The target is a holo-[acyl-carrier-protein] synthase from an unclassified member of the Elusimicrobiota. The site lies mainly on its beta strands, where hydrophobic and polar side chains sit side by side, and extends into nearby loops.

Target sequence: MDPSFSIGTDIVEVSRVKKLTRNKRFLERIFTPSEIAYCRTKKNSAQHFAVRFAAKEAVWKALSDLGLAGIGHREVGVHRTPSGKPVVSLSGRLKPFEKRITLSLSHTSRTAVAVALFRKKS

The binder is a 63-residue minibinder that lays two helices against this site.

Starting sequence: MTPEEKREAEVAKLLPIFARAFPELVRRTLRLYEAGSMSAKVARETIFESGKVLERILEEMTS

The predicted pose of the binder on its target:
């Protein structure tokens, strides 16, 4: 059966992402400027970075059926609506798919979990 | 189609995908636990959080 959806998942350790984000090149390669600015306003910035990193990985996996080469982590932005709902912002060639992704995130103090559901064409 | 029938049809489309996704999240958690990257307590909590994350997707897709 040809599925109507693709799903991507990821789990990351907060401590691993905290360590990696100390590296400026990593931080700027992975996160958008707006994501960096947002996460740095939070008390537990590492948790906010970790959940966004997990989200980017989950979305990337969910989009893999498109066969697009070279999808970068910065092409997948994550923000929250005023109600707190996580949503993706896709840039460039990915923009047409932005509204077809449903994202769910959670974290504990130690881990971040993300699931992305991509609704394929009709 | 009634709102209830539409919601049920959407859940039916999602069930096979979630049946694939939840074991993958559990396997990922167990690999981290076995590698010494997380304690048994954290692994249990992460598995529980994985279920909550999947349930929230169902709620969004059926609302």

All structures and binding outcomes here are computed predictions, not measurements. Each trial makes one or more swaps in the reference, the best design so far, beginning with the starting sequence.

## Trial 1

Binder Thr46, in helix 2, touches target Ile11 and hydrogen-bonds to target Thr111. How does p.Thr46Trp alter the interaction?

Result: The predicted interaction is greatly diminished, and the binder cannot be placed reliably. Tryptophan is probably too bulky here, and it lacks threonine's hydroxyl.

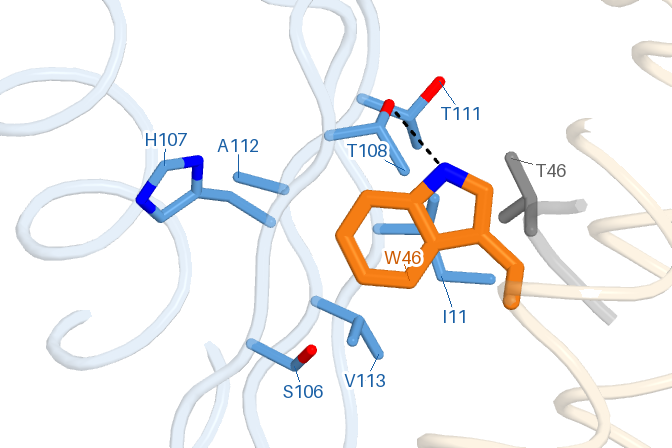
The p.Thr46Trp swap near target Ile11 and Thr111, with the old side chain gray, the new one orange and target residues blue. Only one of the repeated predictions is pictured each time, with dashes for its possible hydrogen bonds; the discussion ignores those that don't recur across predictions.

## Trial 2

Binder Ile57, in helix 2, rests against target Ser104, Val115 and Leu117. Is p.Ile57Met an upgrade over the reference?

Result: No, it is a large predicted downgrade, with no dependable bound structure. Both residues are hydrophobic, so isoleucine's compact, branched shape seems to matter.

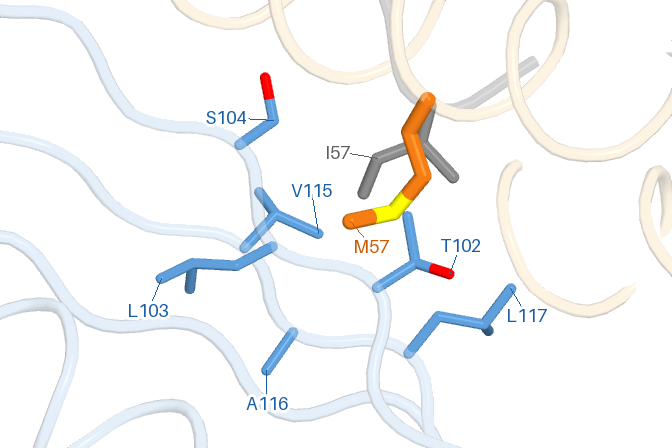
The p.Ile57Met swap beside target Ser104, Val115 and Leu117.

## Trial 3

Binder Glu10, in helix 1, grazes target Phe5. Binder Glu60, in helix 2, touches target Thr102 and forms a salt bridge with target Lys85. Does p.Glu10Arg/p.Glu60Arg retain, exceed or fall short of the reference's binding?

Result: It falls far short in the prediction, and its placement is uncertain. Arginine facing target Lys85 may be repelled, but this trial cannot separate the two charge reversals.

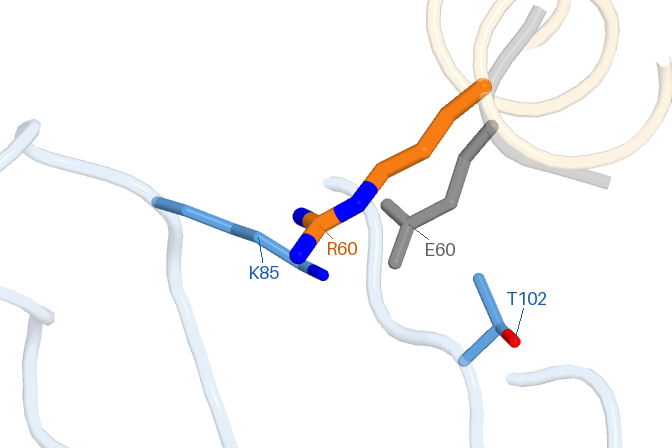
The p.Glu60Arg swap near target Lys85 and Thr102, with the variant overlaid on the reference pose.

## Trial 4

Binder Glu60 still pairs with target Lys85 in the reference. How does p.Glu60Arg alone alter the interaction?

Result: The modelled interaction is sharply diminished, leaving no clear binding position. This swap is damaging by itself, probably because it removes the salt bridge and brings like charges together.

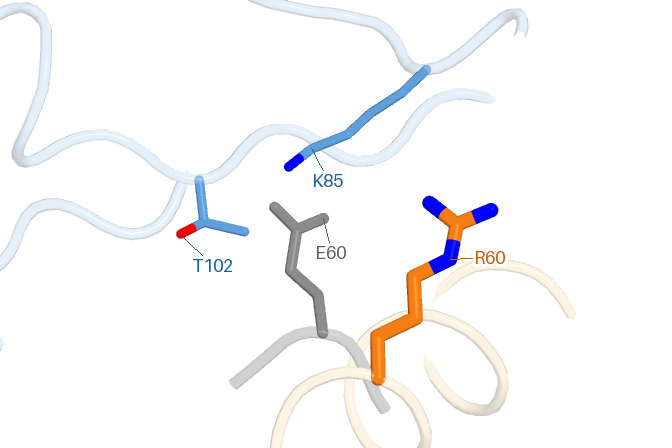
The lone p.Glu60Arg swap, overlaid on the reference pose beside target Lys85 and Thr102.

## Trial 5

Binder Leu25, in helix 1, lies on target Thr9 and Ile11. Binder Met61, in helix 2, meets target Phe5, Thr102 and Leu117. Is p.Leu25Asp/p.Met61Ala an upgrade?

Result: No, it is a steep computed downgrade, and no trustworthy complex emerges. Adding charge at one hydrophobic contact and trimming another could each contribute.

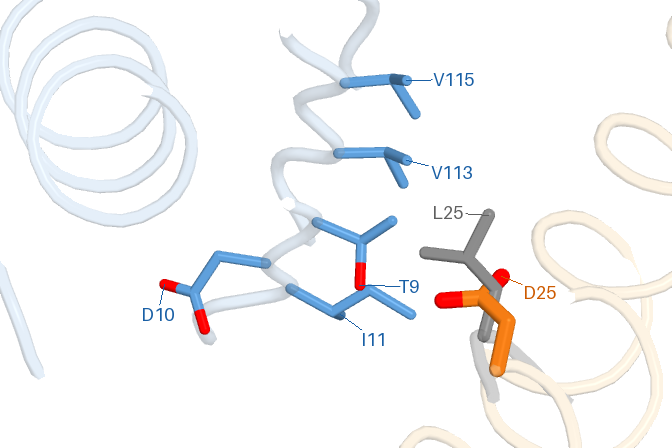
The p.Leu25Asp swap near target Thr9 and Ile11, with the variant superimposed on the reference pose.

## Trial 6

Binder Ile17, in helix 1, contacts target Phe5, Ile7 and Leu117. Does p.Ile17Leu retain, exceed or fall short of the reference's binding?

Result: It retains about the same predicted binding. Leucine loses target Leu117 but still covers Phe5 and Ile7, which apparently suffices. The reference keeps Ile17.

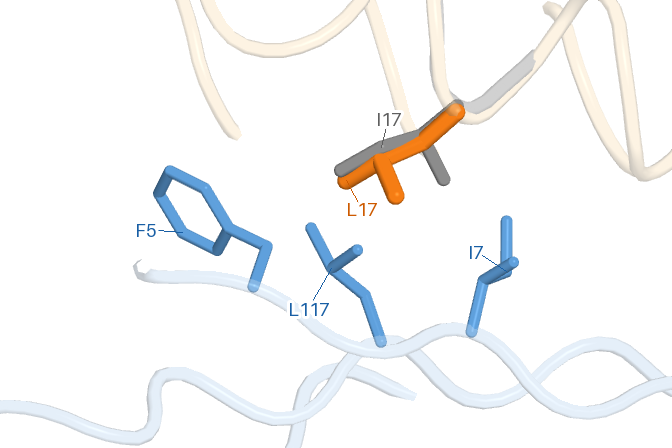
The p.Ile17Leu swap among target Phe5, Ile7 and Leu117.

## Trial 7

Binder Leu25 covers target Thr9 and Ile11. Binder Val53, in helix 2, nestles among target Ser104, Ser106, Val113 and Val115, its backbone hydrogen-bonded to Ser104. How does p.Leu25Ser/p.Val53Phe alter the interaction?

Result: The expected interaction is much diminished, with no reliable placement. Serine may offer too little hydrophobic surface and phenylalanine too much bulk, though neither effect is isolated.

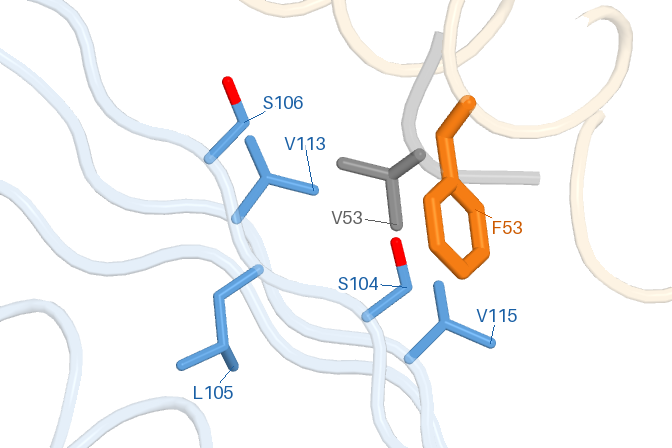
The p.Val53Phe swap near target Ser104, Ser106 and Val115, with the variant set on the reference pose.

## Trial 8

Binder Lys13, in helix 1, leans on target Phe5. Is p.Lys13Glu an upgrade?

Result: Yes, it is a predicted upgrade and becomes the reference. The new glutamate hydrogen-bonds to the side chain and backbone of target Ser4, while binder Glu10 gains a salt bridge with target Arg119. A hydrogen-bond acceptor seems to suit this target loop.

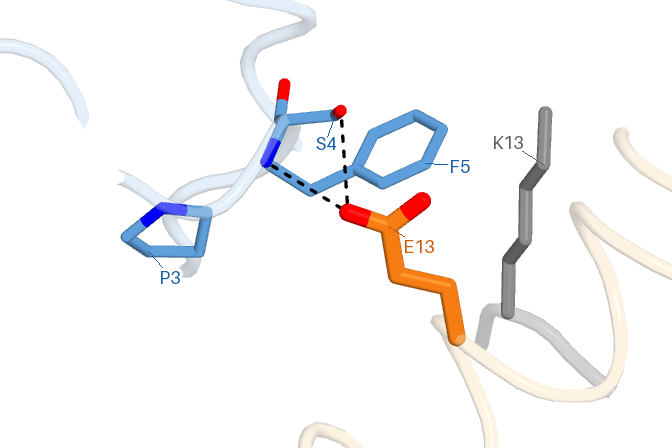
The p.Lys13Glu swap beside target Pro3, Ser4 and Phe5.

## Trial 9

Binder Leu25 still sits on target Thr9 and Ile11. Does p.Leu25Asp alone retain, exceed or fall short of the reference's binding?

Result: Its computed binding falls far short. Aspartate touches both residues and even hydrogen-bonds to target Thr9, but that probably cannot repay the cost of taking a charge out of water beside Ile11.

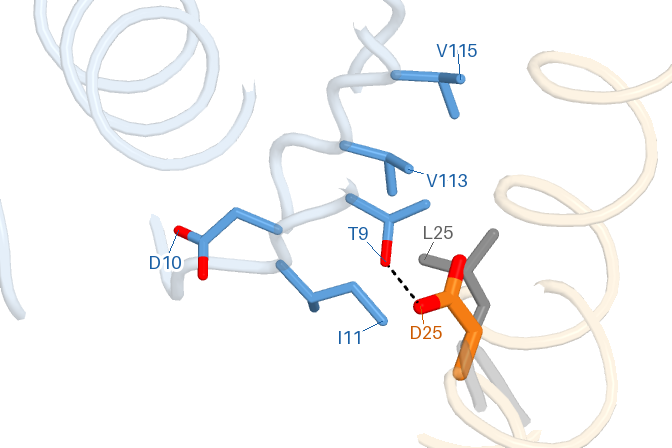
The p.Leu25Asp swap facing target Thr9, Asp10 and Ile11.

## Trial 10

Binder Phe18, in helix 1, presses against target Ile7. How does p.Phe18Ser alter the interaction?

Result: The predicted interaction is severely diminished, and the bound arrangement is unclear. Small, polar serine presumably cannot replace the ring's hydrophobic contact, and may also support the binder's fold less well.

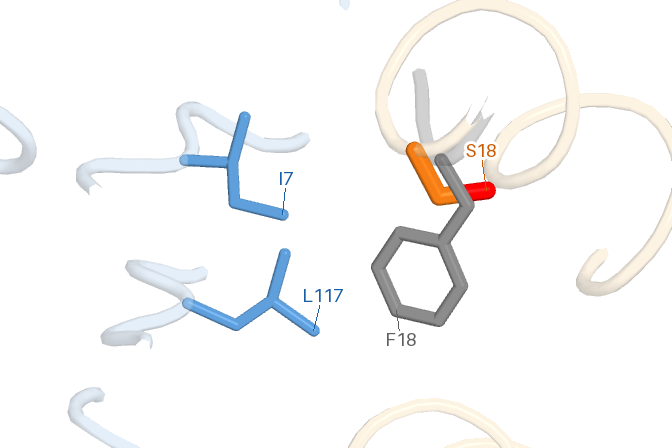
The p.Phe18Ser swap near target Ile7 and Leu117.

## Trial 11

Binder Leu25 contacts target Thr9 and Ile11, and binder Val42, in helix 2, touches target Arg110. Is p.Leu25Tyr/p.Val42Glu an upgrade?

Result: No, it is a major modelled downgrade without a credible complex. Tyrosine may crowd the strand, or glutamate may be a poor substitute for valine's nonpolar contact despite the nearby arginine. Either could be responsible.

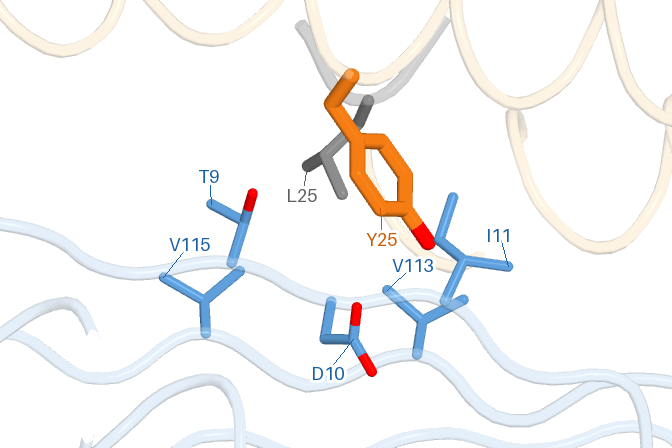
The p.Leu25Tyr swap near target Thr9 and Ile11, with the variant overlaid on the reference pose.

## Trial 12

Binder Ile17 now touches target Phe5 and Ile7. Does p.Ile17Glu retain, exceed or fall short of the reference's binding?

Result: It is predicted to fall far short. Glutamate reaches only target Phe5. Binder Glu10 loses its salt bridge, and binder Glu13 loses its packing against target Ser4 and its bond to that residue's backbone. A charge on this hydrophobic patch likely unsettles the neighboring contacts.

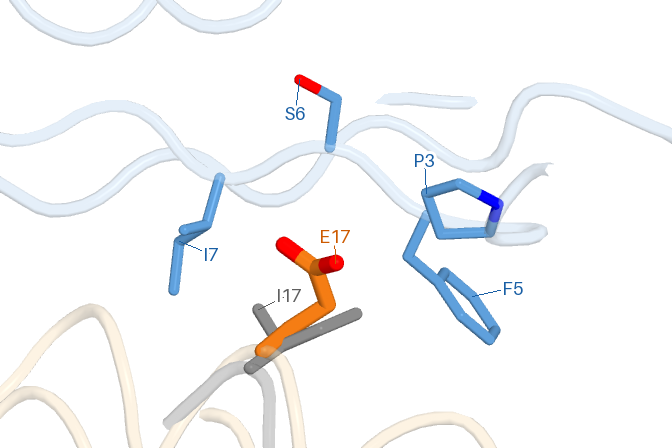
The p.Ile17Glu swap beside target Phe5 and Ile7.

## Trial 13

Binder Glu10 touches target Phe5 and pairs with target Arg119. Binder Arg28, also in helix 1, forms a salt bridge with target Asp10 and lies against target Ile11, hydrogen-bonding to its backbone. How does p.Glu10Leu/p.Arg28Met alter the interaction?

Result: The predicted interaction is enhanced, and both swaps enter the reference. Leucine rests on target Phe5, and methionine on target Thr9, Asp10 and Ile11. Binder Leu32 gains contact with target Glu13, while binder Glu49 and Val53 lose target Thr108 and Val113, respectively. Nonpolar packing may outweigh the lost salt bridges, but neither swap can be credited alone.

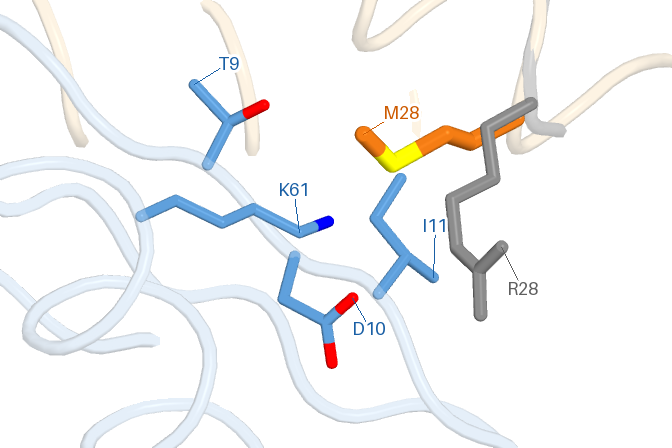
The p.Arg28Met swap along target Thr9, Asp10 and Ile11.

## Trial 14

Binder Met28 spans target Thr9, Asp10 and Ile11. Binder Thr46 touches target Ile11 and hydrogen-bonds to target Thr111. Is p.Met28Phe/p.Thr46His an upgrade?

Result: No, it is a large computed downgrade. Phenylalanine meets only target Ile11, and histidine touches target Ile11 and Thr111 without the hydrogen bond. Gains elsewhere, including a hydrogen bond from binder Glu45 to target Thr108, do not compensate. One or both rings may fit poorly.

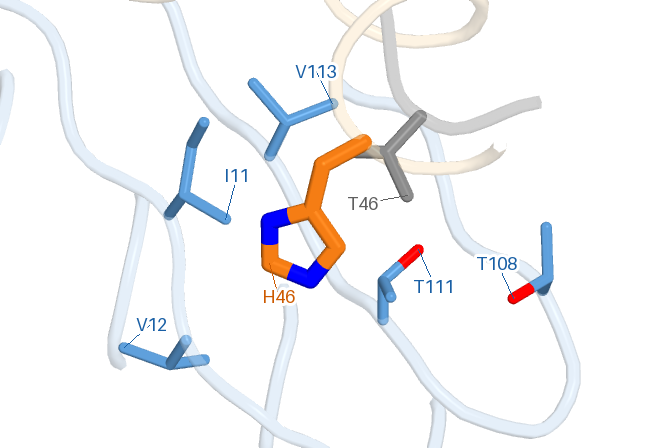
The p.Thr46His swap near target Ile11, Thr108 and Thr111.

## Trial 15

Binder Leu25 rests on target Thr9 and Ile11, while binder Ser50, in helix 2, only brushes target Ile11 and Val113. Does p.Leu25Arg/p.Ser50Ala retain, exceed or fall short of the reference's binding?

Result: Its expected binding falls far short, with no settled position on the target. Losing leucine is the likelier cause, given p.Leu25Asp, but the alanine is not tested separately.

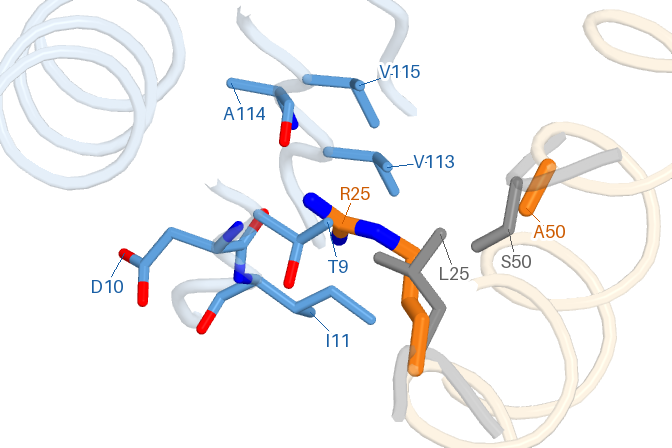
The p.Leu25Arg/p.Ser50Ala variant superimposed on the reference pose, near target Thr9, Ile11 and Val113.

## Trial 16

Binder Ile17 lies against target Phe5 and Ile7. How does p.Ile17Tyr alter the interaction?

Result: It leaves the modelled interaction essentially unaltered, so Ile17 stays. Tyrosine gives up target Ile7, touches target Pro3 and Phe5, and hydrogen-bonds to the backbone of target Ser4 and Phe5. Binder Glu13 loses its own bond to that backbone, and the gains and losses seem to cancel.

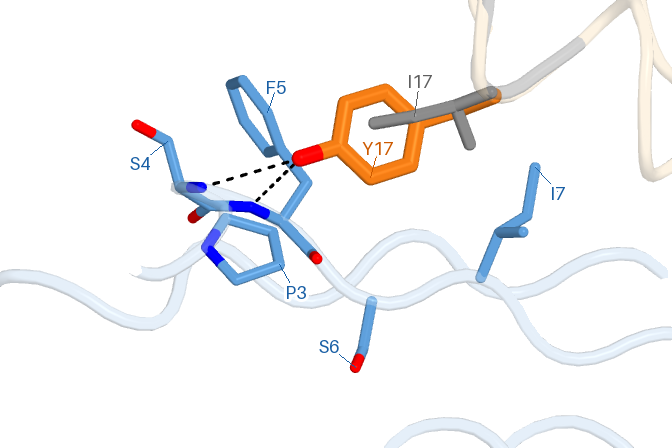
The p.Ile17Tyr swap beside target Pro3, Ser4, Phe5 and Ile7.

## Trial 17

Binder Met38, in the loop between the helices, makes only glancing contact with target Thr111. Is p.Met38Ile an upgrade?

Result: Yes, it is a predicted upgrade and is carried forward. Isoleucine settles against target Thr111, although binder Leu32 loses target Glu13. A branched, less flexible side chain may seat the loop better.

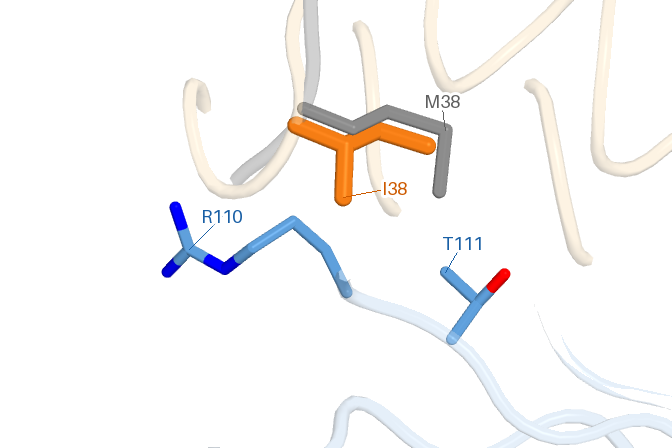
The p.Met38Ile swap near target Arg110 and Thr111.

## Trial 18

Binder Glu60 forms a salt bridge with target Lys85 and touches target Thr102. Does p.Glu60Tyr retain, exceed or fall short of the reference's binding?

Result: Its predicted binding falls far short, with no reliable complex, so Glu60 stays. Neutral tyrosine fares badly just as positive arginine does, suggesting that the salt bridge itself matters.

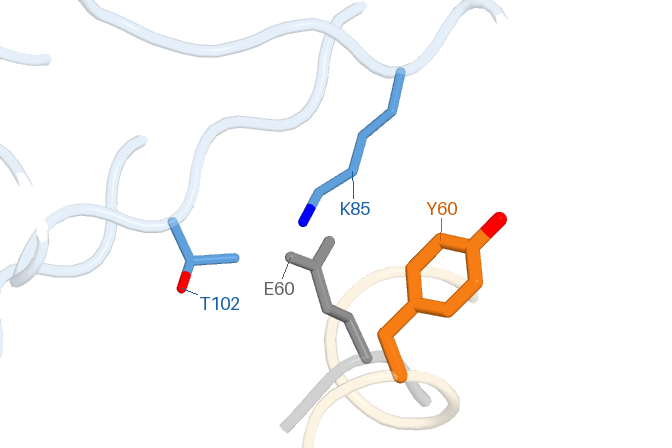
The p.Glu60Tyr swap, overlaid on the reference pose beside target Lys85 and Thr102.

## What the predictions favor

The best design carries p.Glu10Leu/p.Lys13Glu/p.Arg28Met/p.Met38Ile and is predicted to bind far better than the start.

Final sequence: MTPEEKREALVAELLPIFARAFPELVRMTLRLYEAGSISAKVARETIFESGKVLERILEEMTS

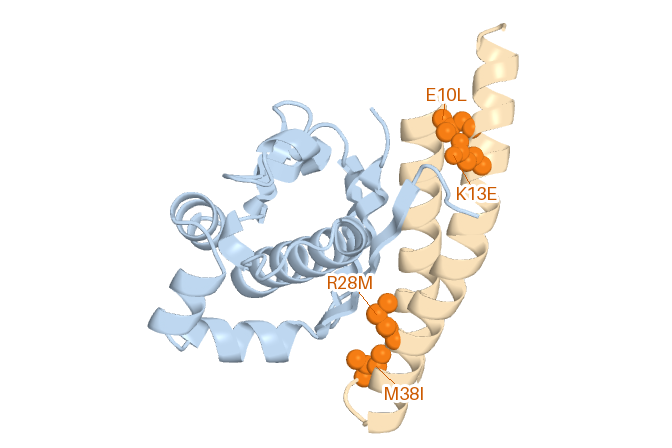
The whole final complex, with the target pale blue, the binder pale orange and side chains that differ from the start as orange spheres.

The predictions favor well-fitted hydrophobic side chains across the target's strands: binder Phe18 on target Ile7, binder Leu25 on target Thr9 and Ile11, and binder Ile57 on target Val115 and Leu117. Binder Val42, Val53 and Met61 extend this surface, though they are changed only in pairs of swaps. Binder position 17 is more tolerant, accepting isoleucine, leucine or tyrosine.

Polar residues are favored where they have a specific partner: binder Glu60 with target Lys85, binder Thr46 with target Thr111, and binder Glu13 with target Ser4. Around these, the predictions prefer isoleucine at binder position 38 and, as a pair, leucine at 10 and methionine at 28.

They argue against negative charge at binder positions 17 and 25, a small polar residue at 18, a bulky ring at 46, flexible methionine at 57, and loss of the acid at 60.